The target was the resolvase/invertase-type recombinase catalytic domain of Escherichia coli protein uvp1.

Target sequence: MIIGYARKSTHLQDVTHQVDELTKAGCEQIYHEQISRGGSKRAKNGAPELENCLKALREGDTLVVWALDRLGGSLSQVITLLDDLKKRGITFIAIKDRIDTSAPVIGEIYTHLMAIFSNFERNRNIERTRSGLAAARARG

Starting antibody Fv, with heavy (HC) and light (LC) chains each numbered sequentially: VH: QVQLVQSGAEVKKPGASVKVSCKAFGYTFTQGSIHWVRQAPGQGLEWVGWINPAFGLTKYAQKFQGRVTMTRDTSISTAYMELSRLRSDDTAVYYCARIPPDQKSRGFGVWGQGTMVTVSS VL: DIQMTQSPSSVSASVGDRVTIACRASQDIDNDLNWYQQRPGKAPQLLIYAADNLASGVPSRFSGSGSGTDFTLTINSLQPEDFATYYCQQDKYYPTTFGGGTKLEIK

A model of the two together, with the target as the first chain:
Amino acid sequence: MIIGYARKSTHLQDVTHQVDELTKAGCEQIYHEQISRGGSKRAKNGAPELENCLKALREGDTLVVWALDRLGGSLSQVITLLDDLKKRGITFIAIKDRIDTSAPVIGEIYTHLMAIFSNFERNRNIERTRSGLAAARARG
Amino acid sequence: QVQLVQSGAEVKKPGASVKVSCKAFGYTFTQGSIHWVRQAPGQGLEWVGWINPAFGLTKYAQKFQGRVTMTRDTSISTAYMELSRLRSDDTAVYYCARIPPDQKSRGFGVWGQGTMVTVSS
Amino acid sequence: DIQMTQSPSSVSASVGDRVTIACRASQDIDNDLNWYQQRPGKAPQLLIYAADNLASGVPSRFSGSGSGTDFTLTINSLQPEDFATYYCQQDKYYPTTFGGGTKLEIK
């Protein structure tokens, strides 16, 4: 099964665009963080839809995101997640970042991840400056 | 109405190849994978693999790895399964199937009508 | 690969009877089990998904139960259209695998 995950940044149209791209990519189910009224309660709960998505994934499935920075969290948390997906036999694809862990060259994967993590940390810094919301960093 | 329509029956000799088509109607073809399942006469069901039409990503059962190739043509909403180096025990009805996207399950809710492939000397 | 064992391989029953079909997985598959009905010369049709959920348009006389390794399909008050072959399928692991089938015949 191909399962998509979407998480908004500070721009609401960004979630709609992600869902559209994930649908075009052939995702059979799409998990996305819902915006509650007020928004603050969702921030306190972290990323419950990511947790549901990870529970739904099985060996041989593919997880698709628009970009790596939509997973949220620190660099080390993202690396740990990707390593866990690999150990579980789950393929990971980030469409914008051109990451595909089914690729046969592991060295190529690491090179792409390092370049993207540089952009990932820069995008998080810009997002934090624009939003002013610590909750945007509270990835579960 | 969501529907999968397959190509007609085929008769092949051992060592030949067969290519079965599966045309999708009533939904966005790139949304979701097409699975292939076969059934030998008087026997049960056996999963062959799947293709994701958007990426062209495939997964094959190990038994068929190296003999099966799944492709698609998104311009005509059609998936293909090609099986090479045919043997008499490849004689079966070949189905394409789909998991509906609004169903929080992995059950095959939509099936093609099946394509009989007969391999005989 | 996960082996799916169905029993019995065939059942003779009359209209109005209650029939129970068993399916056992060679290892724990949680509730990731589906049931299909196949009439002669036709493609399979999904009856039950995730062990106990009726697929759209399936009559309420069909029910599924079980989790882990042992699962049951029950047909209450058999109708003439229910005489078919029934397959279970696990969908937790690749390759997804099917039981050998249970043929339900008119007595």

All structures and binding outcomes here were computed, and none was measured.

Step 1 combined HC Asp102Gly and HC Lys104Gly, and predicted binding deteriorated. In CDR-H3, Asp102 had made no steady target contact and Lys104 had only grazed target Gln29, yet the variant could not be placed confidently. Those contacts did not explain the loss, though two glycines may have made the loop too flexible.

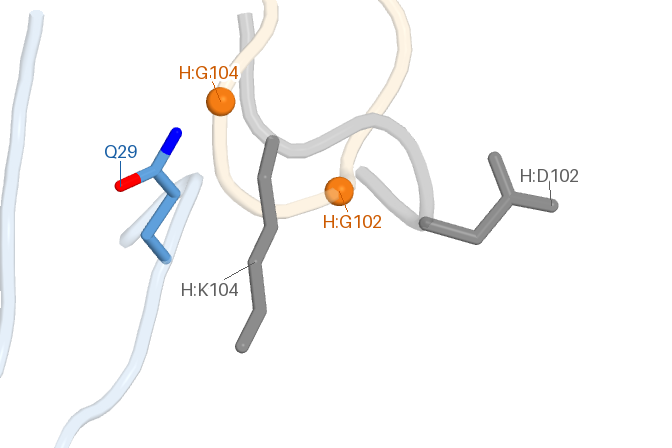
HC Asp102Gly and Lys104Gly with target Gln29, showing old side chains in gray, new ones in orange and the target in blue. Throughout, dashed lines are the polar contacts of just the one model drawn; the discussion ignores those that don't recur across predictions.

Step 2 tried HC Lys104Gly alone, and modelled affinity worsened. This edit was enough to leave the pose uncertain, even with HC Asp102 intact. Since the lysine had so little contact with the target, an effect on the shape of CDR-H3 was a plausible cause.

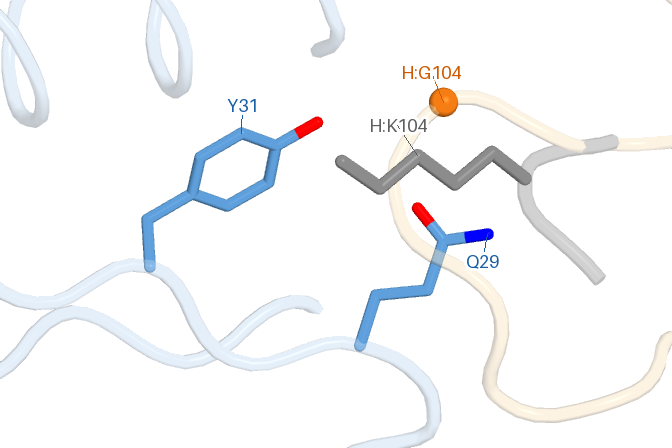
HC Lys104Gly with target Gln29 and Tyr31.

Against the incumbent, HC Trp50Val and HC Pro101Tyr in step 3 were predicted to give a poorer binder. Trp50 in CDR-H2 had rested against target Ile2, and Pro101 in CDR-H3 had brushed target Glu28. No reliable pose emerged. Valine may have been too small to cover the isoleucine, or the loop may have needed proline's rigidity, but the two effects could not be separated.

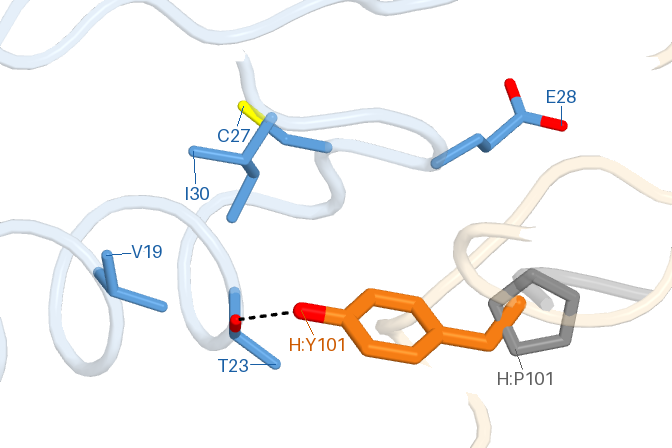
HC Pro101Tyr with target Thr23, Cys27 and Glu28.

In step 4, HC Lys59Thr with LC Tyr94Gln decreased the binder's computed affinity. Lys59 in CDR-H2 had only skimmed target Gly60, whereas Tyr94 in CDR-L3 had lain against that glycine and hydrogen-bonded to the backbone of target Met1. The new complex was too uncertain to read. Glutamine can form hydrogen bonds but has no ring to lay over exposed backbone, which may have contributed.

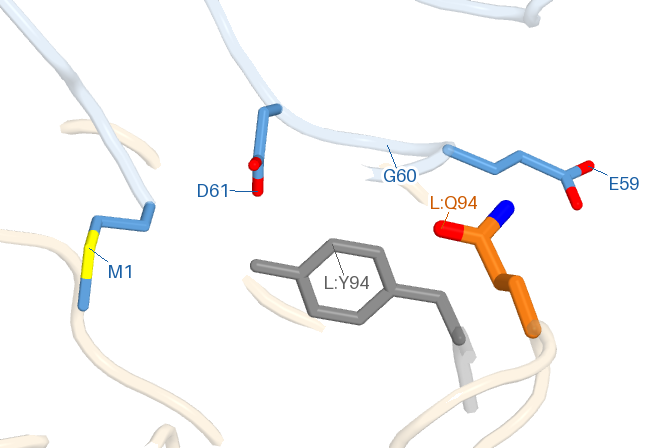
LC Tyr94Gln with target Met1, Glu59, Gly60 and Asp61.

For HC Thr30Asn in step 5, the takeaway was weaker predicted binding. This CDR-H1 residue had shared a backbone-to-backbone hydrogen bond with target Gly26, and the variant had no dependable pose. Asparagine could in principle make the same bond, so the contact alone did not account for the result.

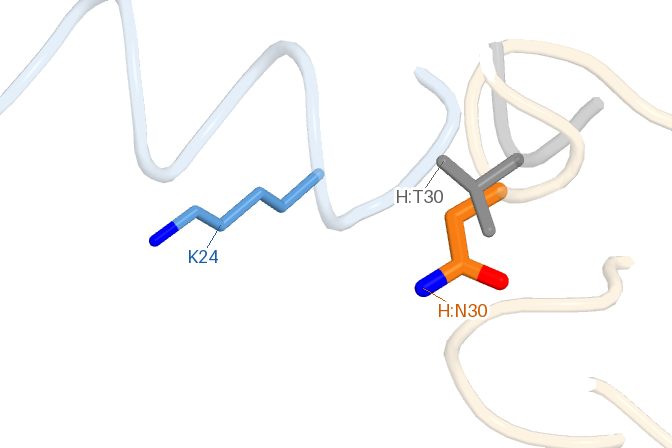
HC Thr30Asn with target Lys24.

Step 6 paired HC Pro101Leu with HC Lys104Gly, and expected affinity fell. The original residues had lightly touched target Glu28 and Gln29, respectively, and their replacements could not be located with confidence. Lys104Gly had already been unfavorable alone, so this said little about the leucine.

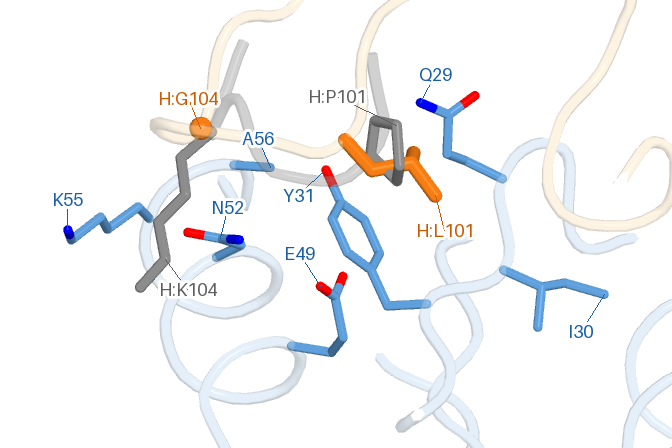
HC Pro101Leu and Lys104Gly, with the old binder overlaid on the new pose, and target residues including Gln29, Ile30 and Tyr31.

Relative to the incumbent, HC Lys59His and HC Arg106Asp in step 7 were predicted to bind less well. Lys59 had been peripheral, but Arg106 in CDR-H3 had formed a salt bridge with target Asp61, hydrogen-bonded to the backbone of target Ala56, and leaned on target Met1 and Arg58 despite the latter's like charge. No trustworthy pose remained. A short, negative aspartate would probably lose that reach and repel Asp61, although this edit was not tested alone.

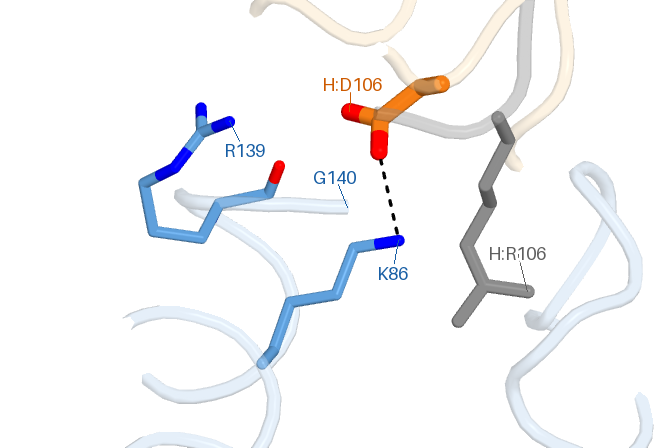
HC Arg106Asp, with the old binder overlaid on the new pose, and target Lys86, Arg139 and Gly140.

In step 8, HC Gln31Leu with HC Ile99Asn lowered the binder's modelled affinity. Gln31 in CDR-H1 had sat against target Thr23, and Ile99 in CDR-H3 against target Met1. The variant's placement was unresolved. Either edit could have been a mismatch, since one put a nonpolar group beside a polar threonine and the other removed methionine's hydrophobic partner. The starting design remained the incumbent.

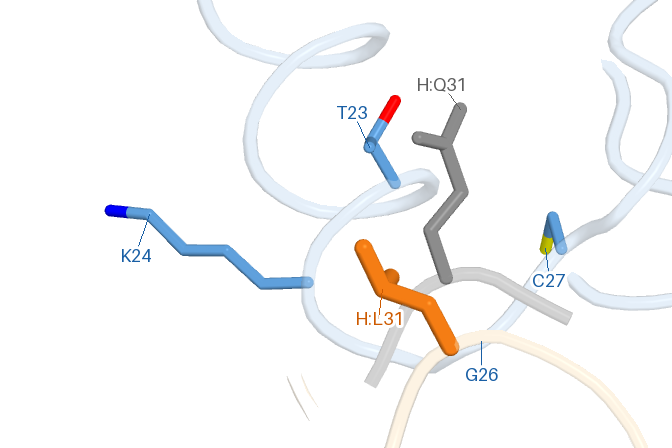
HC Gln31Leu with target Thr23, Lys24, Gly26 and Cys27.

Step 9 combined HC Gln31Glu and HC Asn52Tyr, and predicted binding improved, so both were carried forward. Glu31 kept the contact with target Thr23 and added target Lys24, a suitable neighbor for an acid, though no salt bridge was seen. In CDR-H2, Asn52 had touched target Ile2 and hydrogen-bonded to the backbone of target Gly26. The larger tyrosine spread across target Ile2, Ala25, Gly26, Thr62 and Val64 and bonded to the Ala25 backbone, apparently filling a largely nonpolar patch.

Nearby, HC Ser33 gained a backbone hydrogen bond to target Glu28. HC Thr30 lost its bond to target Gly26, and HC Ala54 and Phe55 eased away from target Ala25.

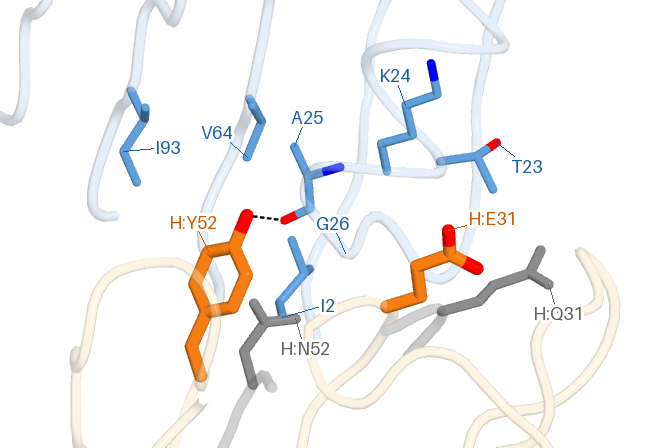
HC Asn52Tyr and Gln31Glu with target Ile2, Thr23, Lys24, Ala25, Gly26 and Val64.

Step 10 tried HC Thr30Trp with HC Ala54His, and computed affinity held about steady, leaving the incumbent in place. Tryptophan, like threonine, only skirted target Lys24, Ala25 and Gly26. His54 in CDR-H2 pressed more closely on target Ala25, but HC Glu31 lost its packing with target Thr23 and Lys24, and HC Gly32 lost its backbone bond to target Gly26. The gain and the losses may have cancelled.

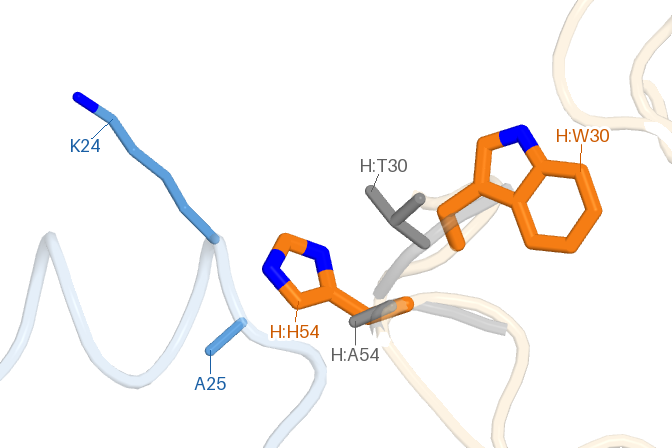
HC Thr30Trp and Ala54His with target Lys24 and Ala25.

Against the incumbent, the reversion HC Tyr52Asn in step 11 was predicted to give a poorer binder and was dropped. Asparagine reached only target Ile2. The earlier contacts of HC Thr30, Ala54 and Phe55 returned, but hydrogen bonds from HC Gly32 to target Gly26 and from HC Ser33 to target Glu28 disappeared. Because HC Glu31 stayed, this step isolated a benefit from the tyrosine, probably its broader coverage.

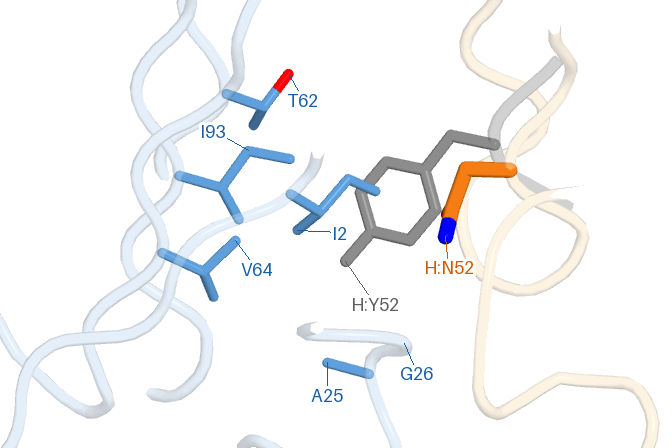
HC Tyr52Asn with target Ile2, Ala25, Gly26, Thr62 and Val64.

In step 12, LC Tyr94Asn sharply decreased the binder's predicted affinity. The incumbent's tyrosine had covered target Glu59 and Gly60 and bonded to the backbone of target Met1, while the variant found no convincing pose. As in step 4, an amide had replaced the aromatic side chain, this time as the only edit. Ring and hydroxyl were removed together, so either could have mattered.

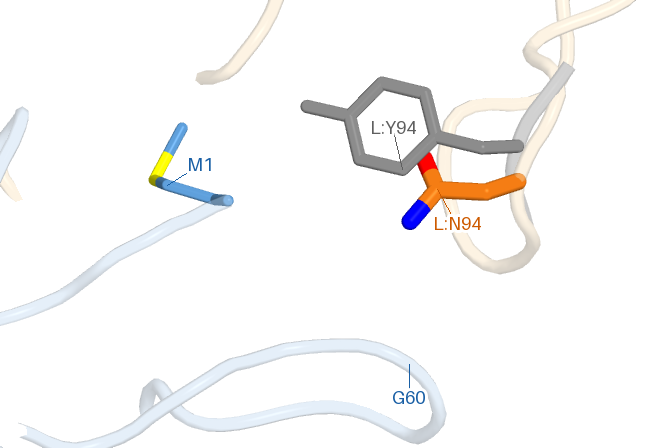
LC Tyr94Asn, with the old binder overlaid on the new pose, and target Met1 and Gly60.

For HC Gln103Thr in step 13, the takeaway was slightly better predicted binding, and the edit joined the incumbent. Neither residue at this CDR-H3 position held a steady target contact, and HC Tyr52 lost its packing against target Val64. The contacts did not explain the small gain.

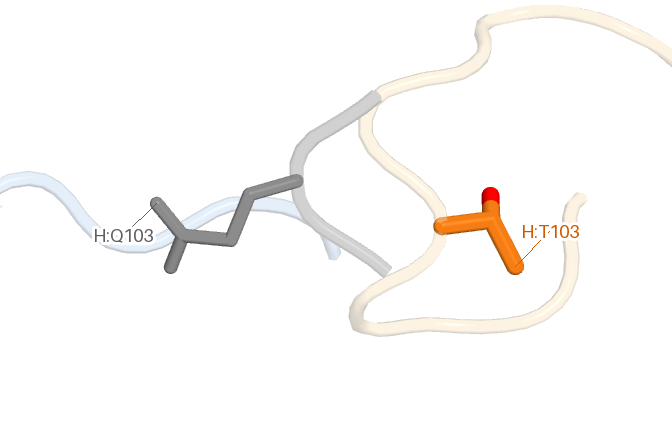
HC Gln103Thr, with the old binder overlaid on the new pose and no target residue near enough to draw.

Step 14 paired HC Lys104Gly with LC Tyr94Phe, and modelled affinity worsened greatly, so neither was kept. Lys104 had still only grazed target Gln29. Tyr94 had lain on target Gly60 and hydrogen-bonded to target Asp61 and the Met1 backbone, bonds that a phenylalanine side chain cannot make. The variant could not be positioned reliably. Given the earlier result for Lys104Gly alone, the loss could not be pinned on the missing hydroxyl.

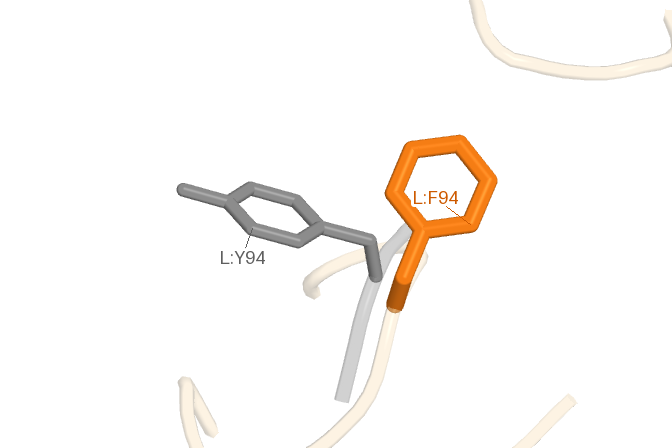
LC Tyr94Phe, with the old binder overlaid on the new pose and no target residue near enough to draw.

Compared with the incumbent, LC Lys92Arg and LC Tyr94Phe in step 15 were predicted to give a far better binder, and both were kept. Lys92 in CDR-L3 had rested against target Arg58 and made a backbone hydrogen bond to it, whereas Arg92 merely sat near that like charge. Phe94 gave up the tyrosine's hydrogen bonds and lay across target Glu59 and Gly60. Elsewhere, HC Tyr52 regained target Val64, and HC Lys59 formed a hydrogen bond to the backbone of target Gly89.

The local contacts did not readily explain so large a gain, which may have reflected a resettling of the interface, and neither edit could be credited alone. The result did suggest that the ring at LC 94 mattered more than its hydroxyl, and that HC Lys104Gly had contributed to the loss in step 14.

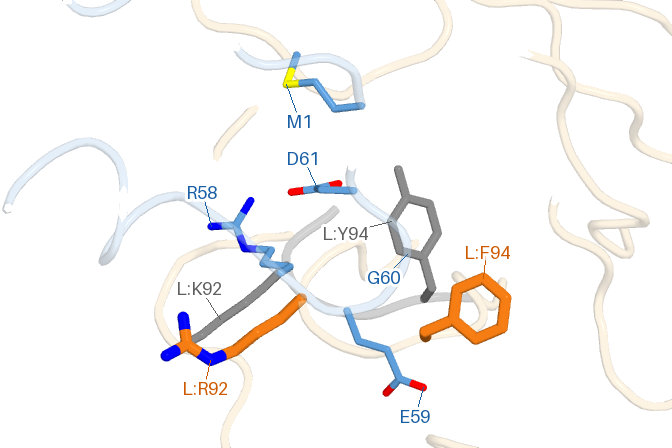
LC Tyr94Phe and Lys92Arg with target Met1, Arg58, Glu59, Gly60 and Asp61.

The best design overall carried HC Gln31Glu, Asn52Tyr and Gln103Thr, together with LC Lys92Arg and Tyr94Phe. It was predicted to bind far better than the starting design, with moderate confidence in the modelled interface.

Final sequence: VH: QVQLVQSGAEVKKPGASVKVSCKAFGYTFTEGSIHWVRQAPGQGLEWVGWIYPAFGLTKYAQKFQGRVTMTRDTSISTAYMELSRLRSDDTAVYYCARIPPDTKSRGFGVWGQGTMVTVSS VL: DIQMTQSPSSVSASVGDRVTIACRASQDIDNDLNWYQQRPGKAPQLLIYAADNLASGVPSRFSGSGSGTDFTLTINSLQPEDFATYYCQQDRYFPTTFGGGTKLEIK

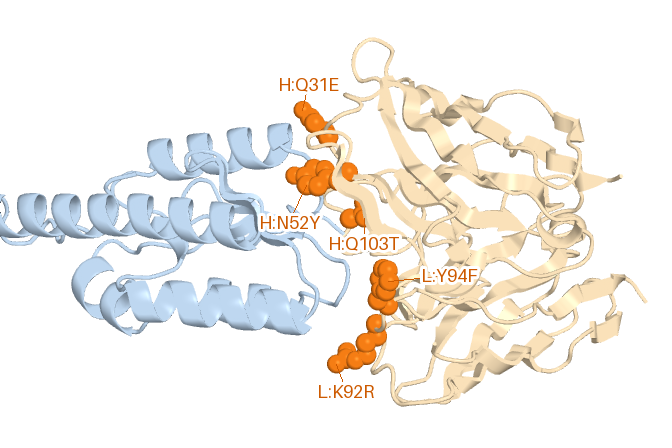
The whole final complex, with the target in pale blue, the binder in pale orange and the side chains that differ from the start as orange spheres.

For this target, the predictions favored aromatic side chains at two sites: tyrosine at HC 52, over target Ile2, Ala25, Thr62 and Val64, and a ring at LC 94, over target Glu59 and Gly60. The latter did best as phenylalanine accompanied by LC Arg92. Around these, the best model retained hydrophobic HC Trp50, Phe55 and Ile99 against target Ile2, Ile93 and Met1, respectively. It also kept salt bridges from HC Arg106 to target Asp61 and from LC Asp32 to target Arg58. Along the target stretch from Thr23 to Glu28, HC Glu31 supplied packing, and the small HC Gly32 and Ser33 supplied hydrogen bonds. None of these supporting residues was tested alone.

The predictions disfavored an amide at LC 94, a return to asparagine at HC 52, glycine at HC 104 and, in the starting design, asparagine at HC 30. On the weaker evidence of paired edits, they also argued against shrinking HC Trp50, making HC Ile99 polar or reversing the charge of HC Arg106.